Side-chain substitutions in a minibinder against an archaeal DtxR-type protein

The target is an HTH dtxR-type domain-containing protein from a Candidatus Bathyarchaeota archaeon: MNVEPRITMNEGKYLKLIYRKQHEESSRVRTTIIAKSVRVRPATVTEMLQKLAEKGLLKYRRYHGVRLTERGVAEARKLLRKHRLLEILFVRSLNYNVQKACDEASKLDHYASEDLVNTICRNYGHPETCPCNKTIFHGERCR

The starting design is a minibinder of 75 residues: SDEEEVIELLEDIIEGLEEVVKESPSSRVKQHFSIAKALLKQLKDSDGSEEVKDSLRSMIVALLVFIIIKLFSSN

The site on the target is mostly helical. Its hydrophobic part comprises Leu89, Phe90, Leu94, Leu108 and Leu116, accompanied by the rings of Tyr111 and Tyr124 and by polar residues such as Ser93, Lys107, Thr119 and Asn123. A short loop contributes Ala112 and Ser113.

The starting binder meets this surface with Gln31, His32, Ser34, Ile35, Ala38, Leu39 and Gln42 from helix 2, and with Glu51, Val52, Ser55, Leu56, Met59 and Leu63 from helix 3. Every structure and every effect on binding described here comes from computation, not experiment. Each variant makes one substitution in the reference, meaning the best design so far, and is compared with it. The starting design is the first reference.

Following A38Q, the binder is predicted to bind the target far less tightly. In the reference, the methyl group of Ala38 on helix 2 rests against the target's Leu116 and Thr119. With glutamine there, no reliable binding arrangement emerges. A plausible reading is that the helix lies too close to the target to accommodate a longer, polar side chain. Alanine stays.

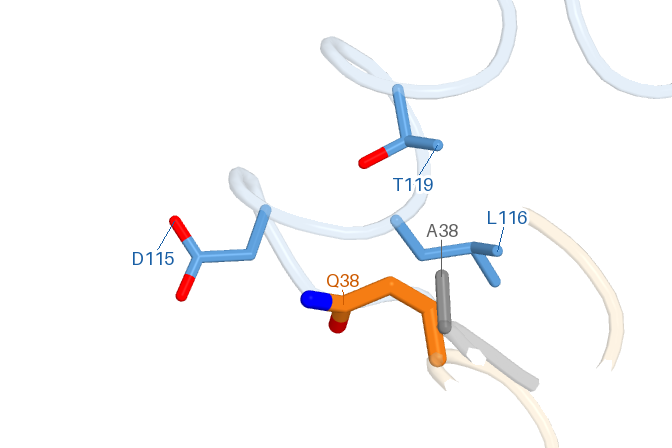
A38Q beside target Asp115, Leu116 and Thr119, with the old side chain in gray, the new one in orange and target residues in blue. The close-ups each come from a single predicted structure, whose polar contacts are dashed; the text goes by what most predictions agree on, which may be fewer bonds.

With M59V, the modelled binder appears to bind less tightly. Met59 reaches from helix 3 to the target's Leu89, Phe90, Leu94 and Leu108, whereas valine reaches only Phe90 and Leu94. Both side chains are hydrophobic, so the difference probably lies in shape: a short, branched residue cannot span the patch as flexible methionine does. The substitution is dropped.

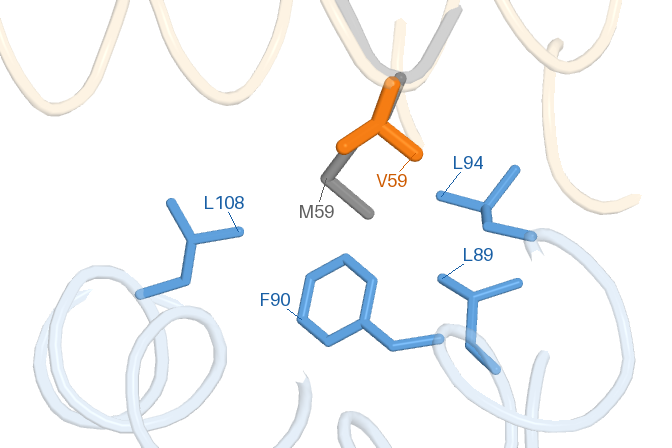
M59V with target Leu89, Phe90, Leu94 and Leu108.

In the event of L39V, predicted affinity falls steeply. Leu39 on helix 2 sits against the target's Leu116, which valine only grazes. The binder also loses the contact of its Ile35 with target Tyr124, and of its Gln42 with target Leu116. Shortening one side chain seems to loosen the fit along the helix, and the reference keeps leucine.

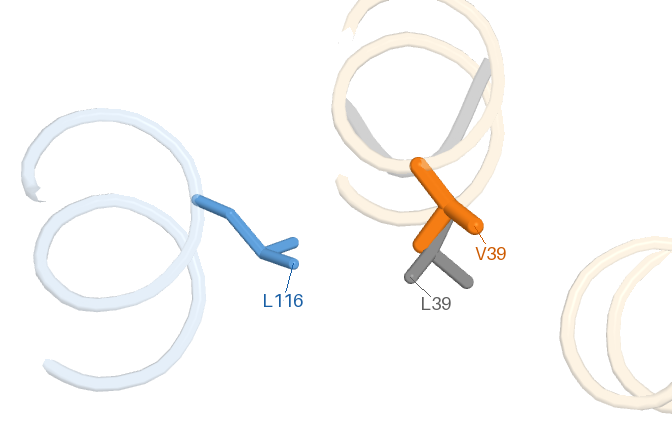
L39V next to target Leu116.

Once Q31H is made, the binder is expected to grip the target more loosely than the reference does. Gln31 on helix 2 forms a hydrogen bond to the backbone of target Asn123 and lies against both Asn123 and Tyr124. Histidine preserves the interactions with Asn123 but loses Tyr124, which suggests that contact with the tyrosine is worth having. Histidine is not adopted.

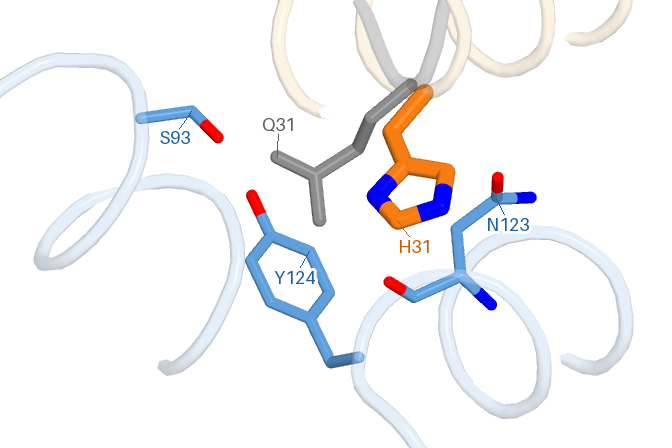
Q31H with target Ser93, Asn123 and Tyr124.

Following H32L, computed binding is much weaker. His32 on helix 2 both touches the target's Ser93 and forms a hydrogen bond with it, while the leucine variant cannot be placed on the target with any certainty. Leucine offers comparable bulk but no side-chain donor or acceptor, so the serine may be left without a polar partner. His32 remains.

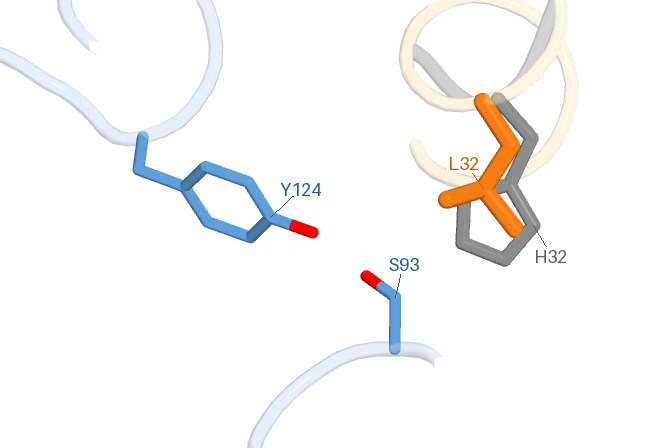
H32L near target Ser93 and Tyr124.

With H32V, the binder appears in the prediction to bind far less tightly. Valine likewise cannot reproduce the hydrogen bond to target Ser93, and no dependable complex results. Two aliphatic residues of different sizes fare alike, pointing to a need for the polarity or flat ring of histidine, although these variants cannot separate the two. The reference is unchanged.

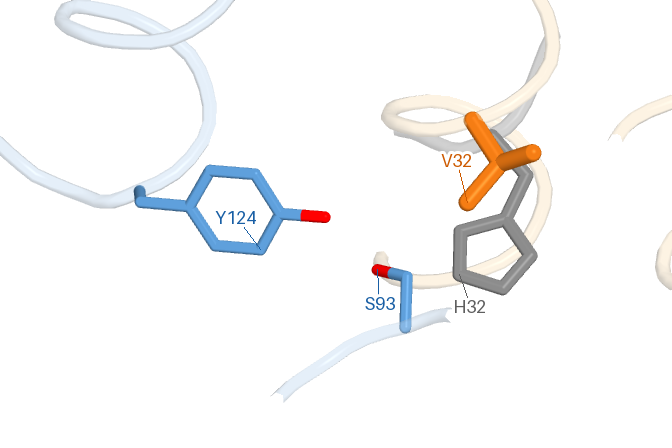
H32V near target Ser93 and Tyr124.

In the event of Q31I, affinity is predicted to stay about where it is. Isoleucine gives up the hydrogen bond to the target's Asn123 backbone but still lies against Asn123 and Tyr124, while the binder's Ile35 loses touch with Asn123. Compare histidine, which keeps the bond, loses the tyrosine and fares worse. Together they suggest that packing matters more here than the hydrogen bond. A tie does not replace the reference.

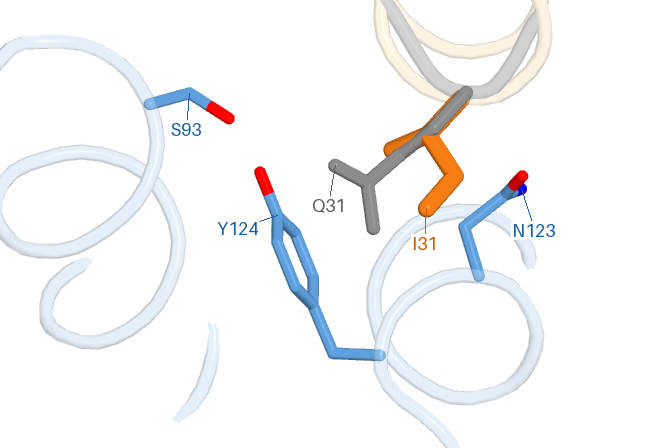
Q31I with target Ser93, Asn123 and Tyr124.

Once V52L is made, the modelled grip is far looser than that of the reference. Val52 on helix 3 nestles against the target's Leu108 and Tyr111, and with leucine the binder finds no convincing position. Leucine adds just one carbon, but it also moves the branch point outward, which may be too much for a snug space. Valine is retained.

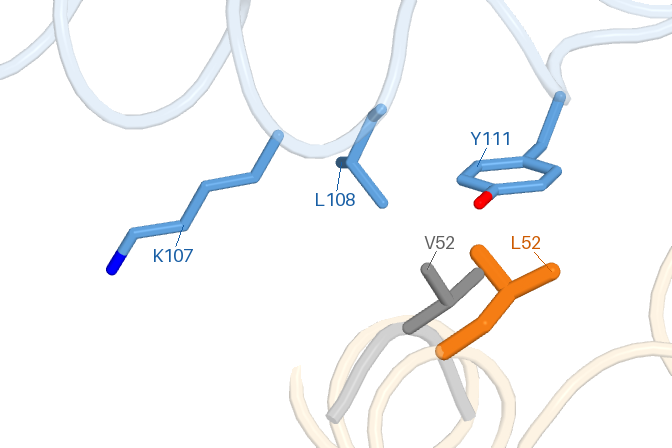
V52L with target Lys107, Leu108 and Tyr111.

Following L39F, the binder is expected to bind much less tightly. Phenylalanine replaces the leucine that meets target Leu116 with a broad, rigid ring, and the way the two proteins fit together becomes uncertain. Since the smaller valine also does badly, this position seems to need a particular size and shape as well as hydrophobicity. The variant is set aside.

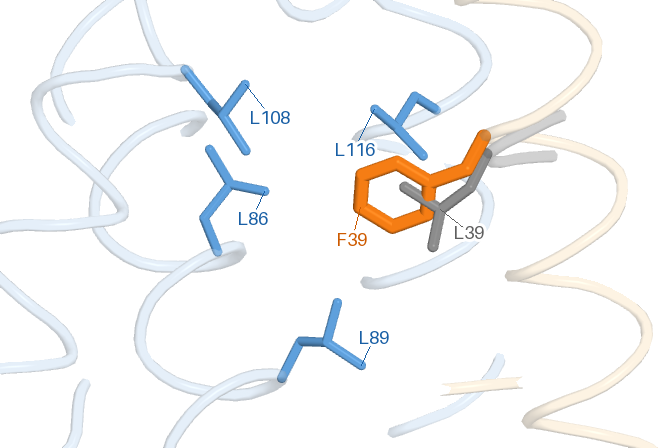
L39F with target Leu86, Leu89, Leu108 and Leu116.

With A38H, predicted binding appears far weaker. An imidazole ring must now fit where only a methyl group meets the target's Leu116 and Thr119, and the variant yields no trustworthy arrangement. As with glutamine, crowding and added polarity are both reasonable suspects. The reference keeps Ala38.

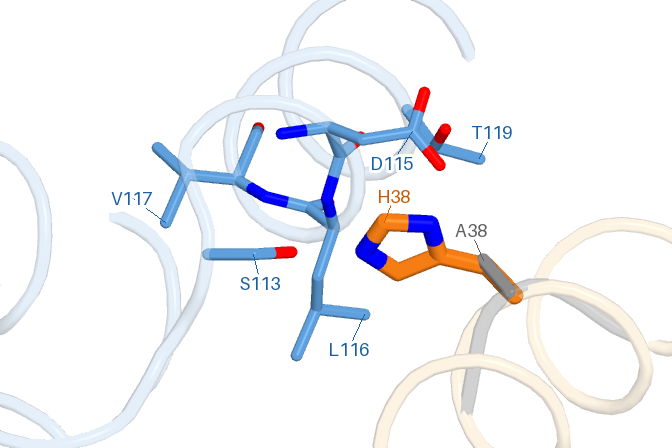
A38H, with the variant laid onto the earlier design's pose, beside target Ser113, Asp115, Leu116, Val117 and Thr119.

In the event of D47S, computed affinity stays essentially put. Position 47 lies in the binder's loop between helices 2 and 3, and neither aspartate nor serine makes a lasting contact with the target. Removing a negative charge there presumably leaves the interface much as it is. The substitution is not carried forward.

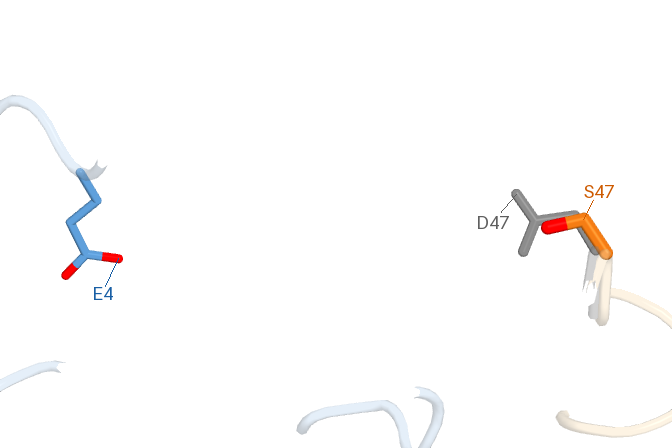
D47S shown with target Glu4.

Once G48Q is made, the binder is predicted to grip about as tightly as the reference does. Gly48, in the same loop, only brushes the target's Tyr111, and glutamine does no more despite its length. There seems to be room for a side chain here, but this one finds nothing useful to do. Glycine stays.

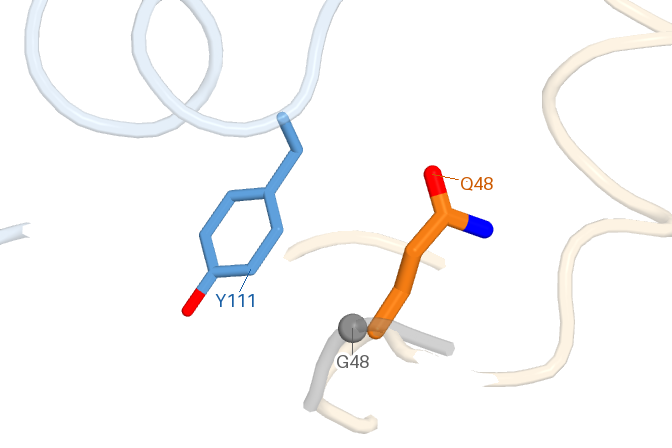
G48Q next to target Tyr111.

Following A38S, the modelled binder binds far less tightly. Serine adds only a hydroxyl to the alanine facing target Leu116 and Thr119, yet no well-defined complex emerges. Bulk alone is therefore a less persuasive account of position 38. Glutamine, histidine and serine are all more polar than alanine as well as larger, and burying a polar group against leucine may be costly. Alanine is kept.

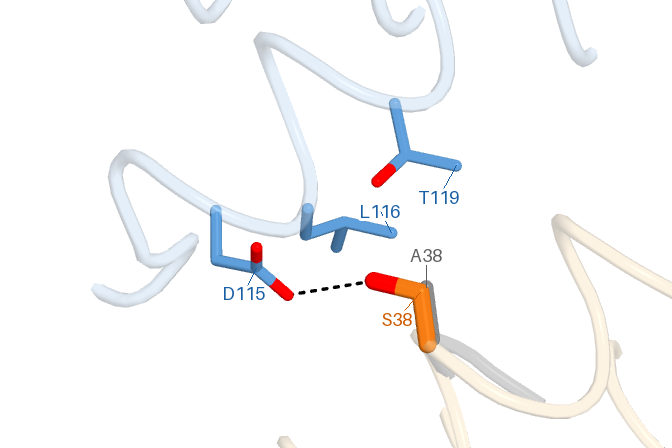
A38S beside target Asp115, Leu116 and Thr119.

With Q31E, binding appears much weaker in the computation. Glutamate has nearly the shape of glutamine, but it is negatively charged and cannot donate a hydrogen bond to the backbone of target Asn123. The variant has no settled placement. Because isoleucine forgoes that bond without penalty, the likelier problem is a charge pressed against the target's Asn123 and Tyr124. Glutamate is discarded.

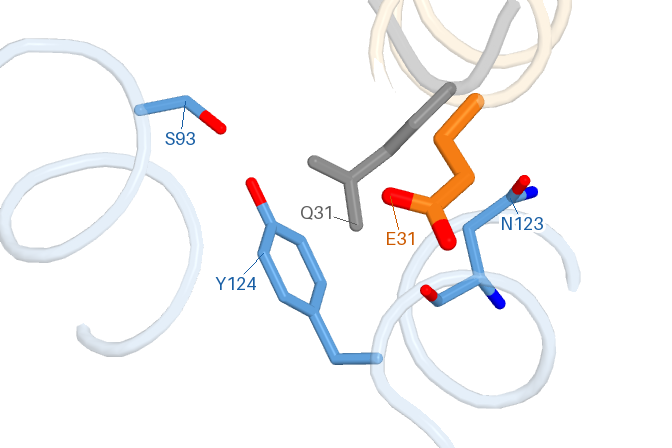
Q31E with target Ser93, Asn123 and Tyr124.

In the event of Q42N, affinity is predicted to increase. Gln42 on helix 2 forms hydrogen bonds to the backbone of target Tyr111 and Ser113 and to the Ser113 side chain. Asparagine, one methylene shorter, keeps these bonds and the contact with target Ala112. It no longer touches target Leu116, and the binder's Met59 loses target Leu108. The contacts alone do not explain the gain, though a shorter side chain may sacrifice less freedom in making the same bonds. This variant becomes the reference.

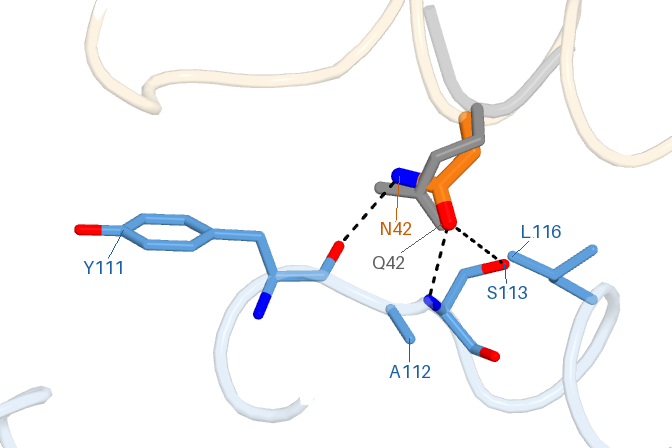
Q42N with target Tyr111, Ala112, Ser113 and Leu116.

Once L39W is made, the binder is expected to grip far more loosely than the new reference does. Tryptophan keeps the contact with target Leu116 and adds Leu86, Leu89 and Phe90, but the binder shifts. Its Gln31 loses the hydrogen bond to target Asn123, its Val52 leaves target Leu108, and its Met59 leaves target Leu89. The large ring apparently gains its contacts at the expense of the fit of both helices. Leu39 stays.

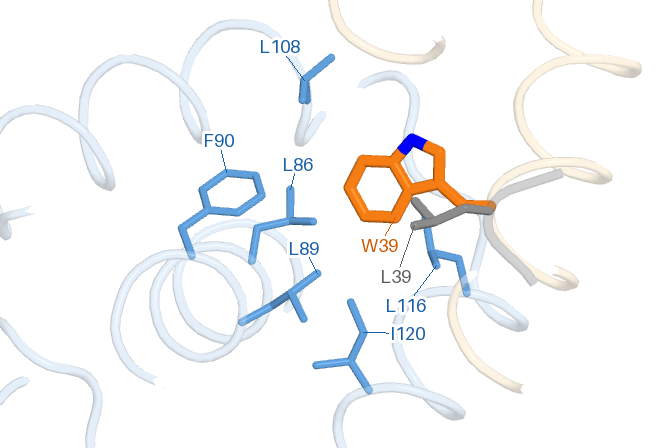
L39W with target Leu86, Leu89, Phe90, Leu108, Leu116 and Ile120.

Following Q31M, the binder is predicted to bind more tightly. Methionine drops the hydrogen bond to the target backbone but retains packing against Asn123 and Tyr124. Elsewhere, binder Met59 regains target Leu108, while binder Val52 loses it and binder Ile35 loses target Asn123. A flexible, nonpolar chain may settle against the tyrosine better than glutamine or the branched isoleucine can, although isoleucine was tried before Q42N was present. This variant, carrying both Q31M and Q42N, becomes the reference.

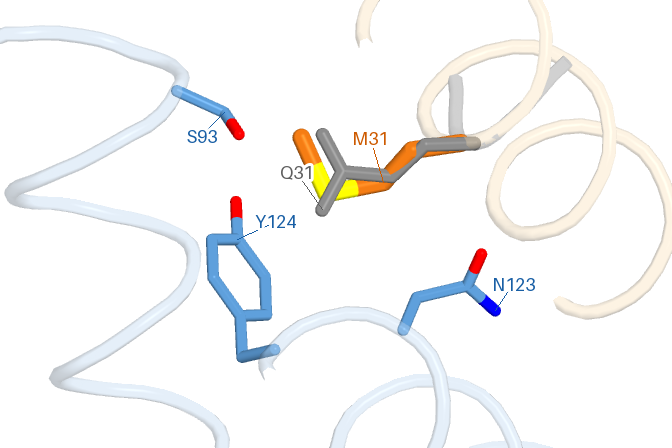
Q31M with target Ser93, Asn123 and Tyr124.

With M59K, the modelled binder appears to bind less tightly. Where methionine touches the target's Leu89, Phe90, Leu94 and Leu108, lysine makes no persistent contact, and the binder sits differently on the target. Lysine has the length that valine lacks, but its charged tip is probably unwelcome on this hydrophobic patch. Methionine is retained.

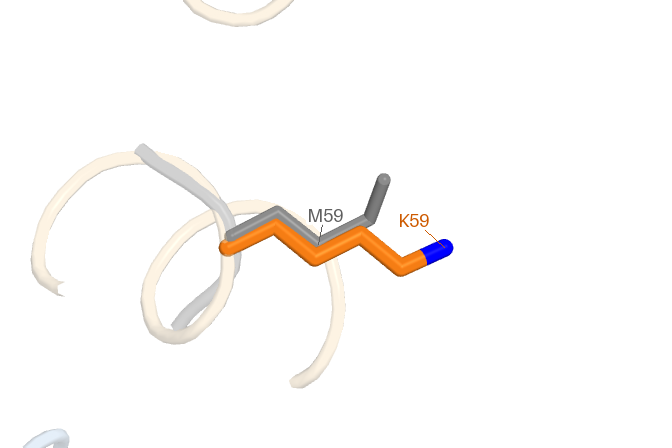
M59K, with the old binder laid onto the new pose and no target residue close enough to be drawn.

The best design overall carries Q31M and Q42N. It is predicted to bind far better than the starting design, and its interface is modelled with confidence.

Its sequence is: SDEEEVIELLEDIIEGLEEVVKESPSSRVKMHFSIAKALLKNLKDSDGSEEVKDSLRSMIVALLVFIIIKLFSSN

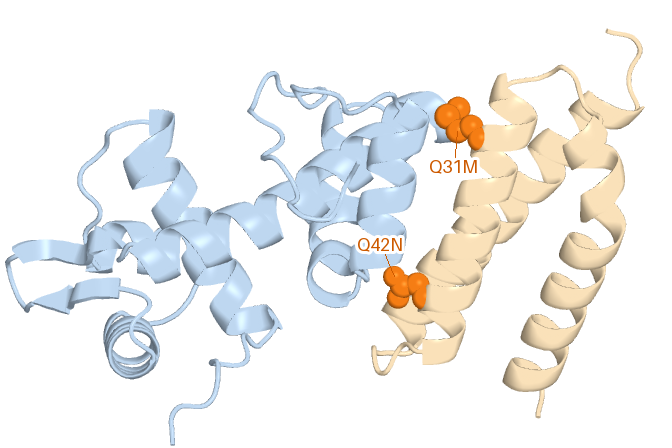
The whole final complex, with the target in pale blue, the binder in pale orange and the side chains changed by Q31M and Q42N as orange spheres.

Against this target, the predictions favor two helices whose hydrophobic side chains closely match the space available. On binder helix 2, that means alanine at 38 against target Leu116 and Thr119, leucine at 39 against Leu116, and a flexible, nonpolar methionine at 31 against Asn123 and Tyr124. On helix 3, it means a compact valine at 52 beside target Tyr111 and a long, uncharged methionine at 59 across Leu89, Phe90, Leu94 and Leu108. The binder's Ile35, Leu56 and Leu63 complete this surface by meeting target Leu89, Leu108 and Leu94 respectively, though no variant tests them.

The favored polar residues are histidine at 32, paired with target Ser93, and asparagine at 42, bonded to target Tyr111 and Ser113. The final model also has a salt bridge from binder Glu51 to target Lys107 and a hydrogen bond from binder Arg28 to the backbone of target Arg92, both untested. The substitutions tried at loop positions 47 and 48 make little difference.

The predictions disfavor larger or more polar residues at binder position 38, valine or aromatic rings at 39, aliphatic residues at 32, leucine at 52, histidine or a negative charge at 31, and a shortened or positively charged side chain at 59. They favor modest changes that preserve how both helices sit on the target over added bulk that makes new contacts while disturbing that fit.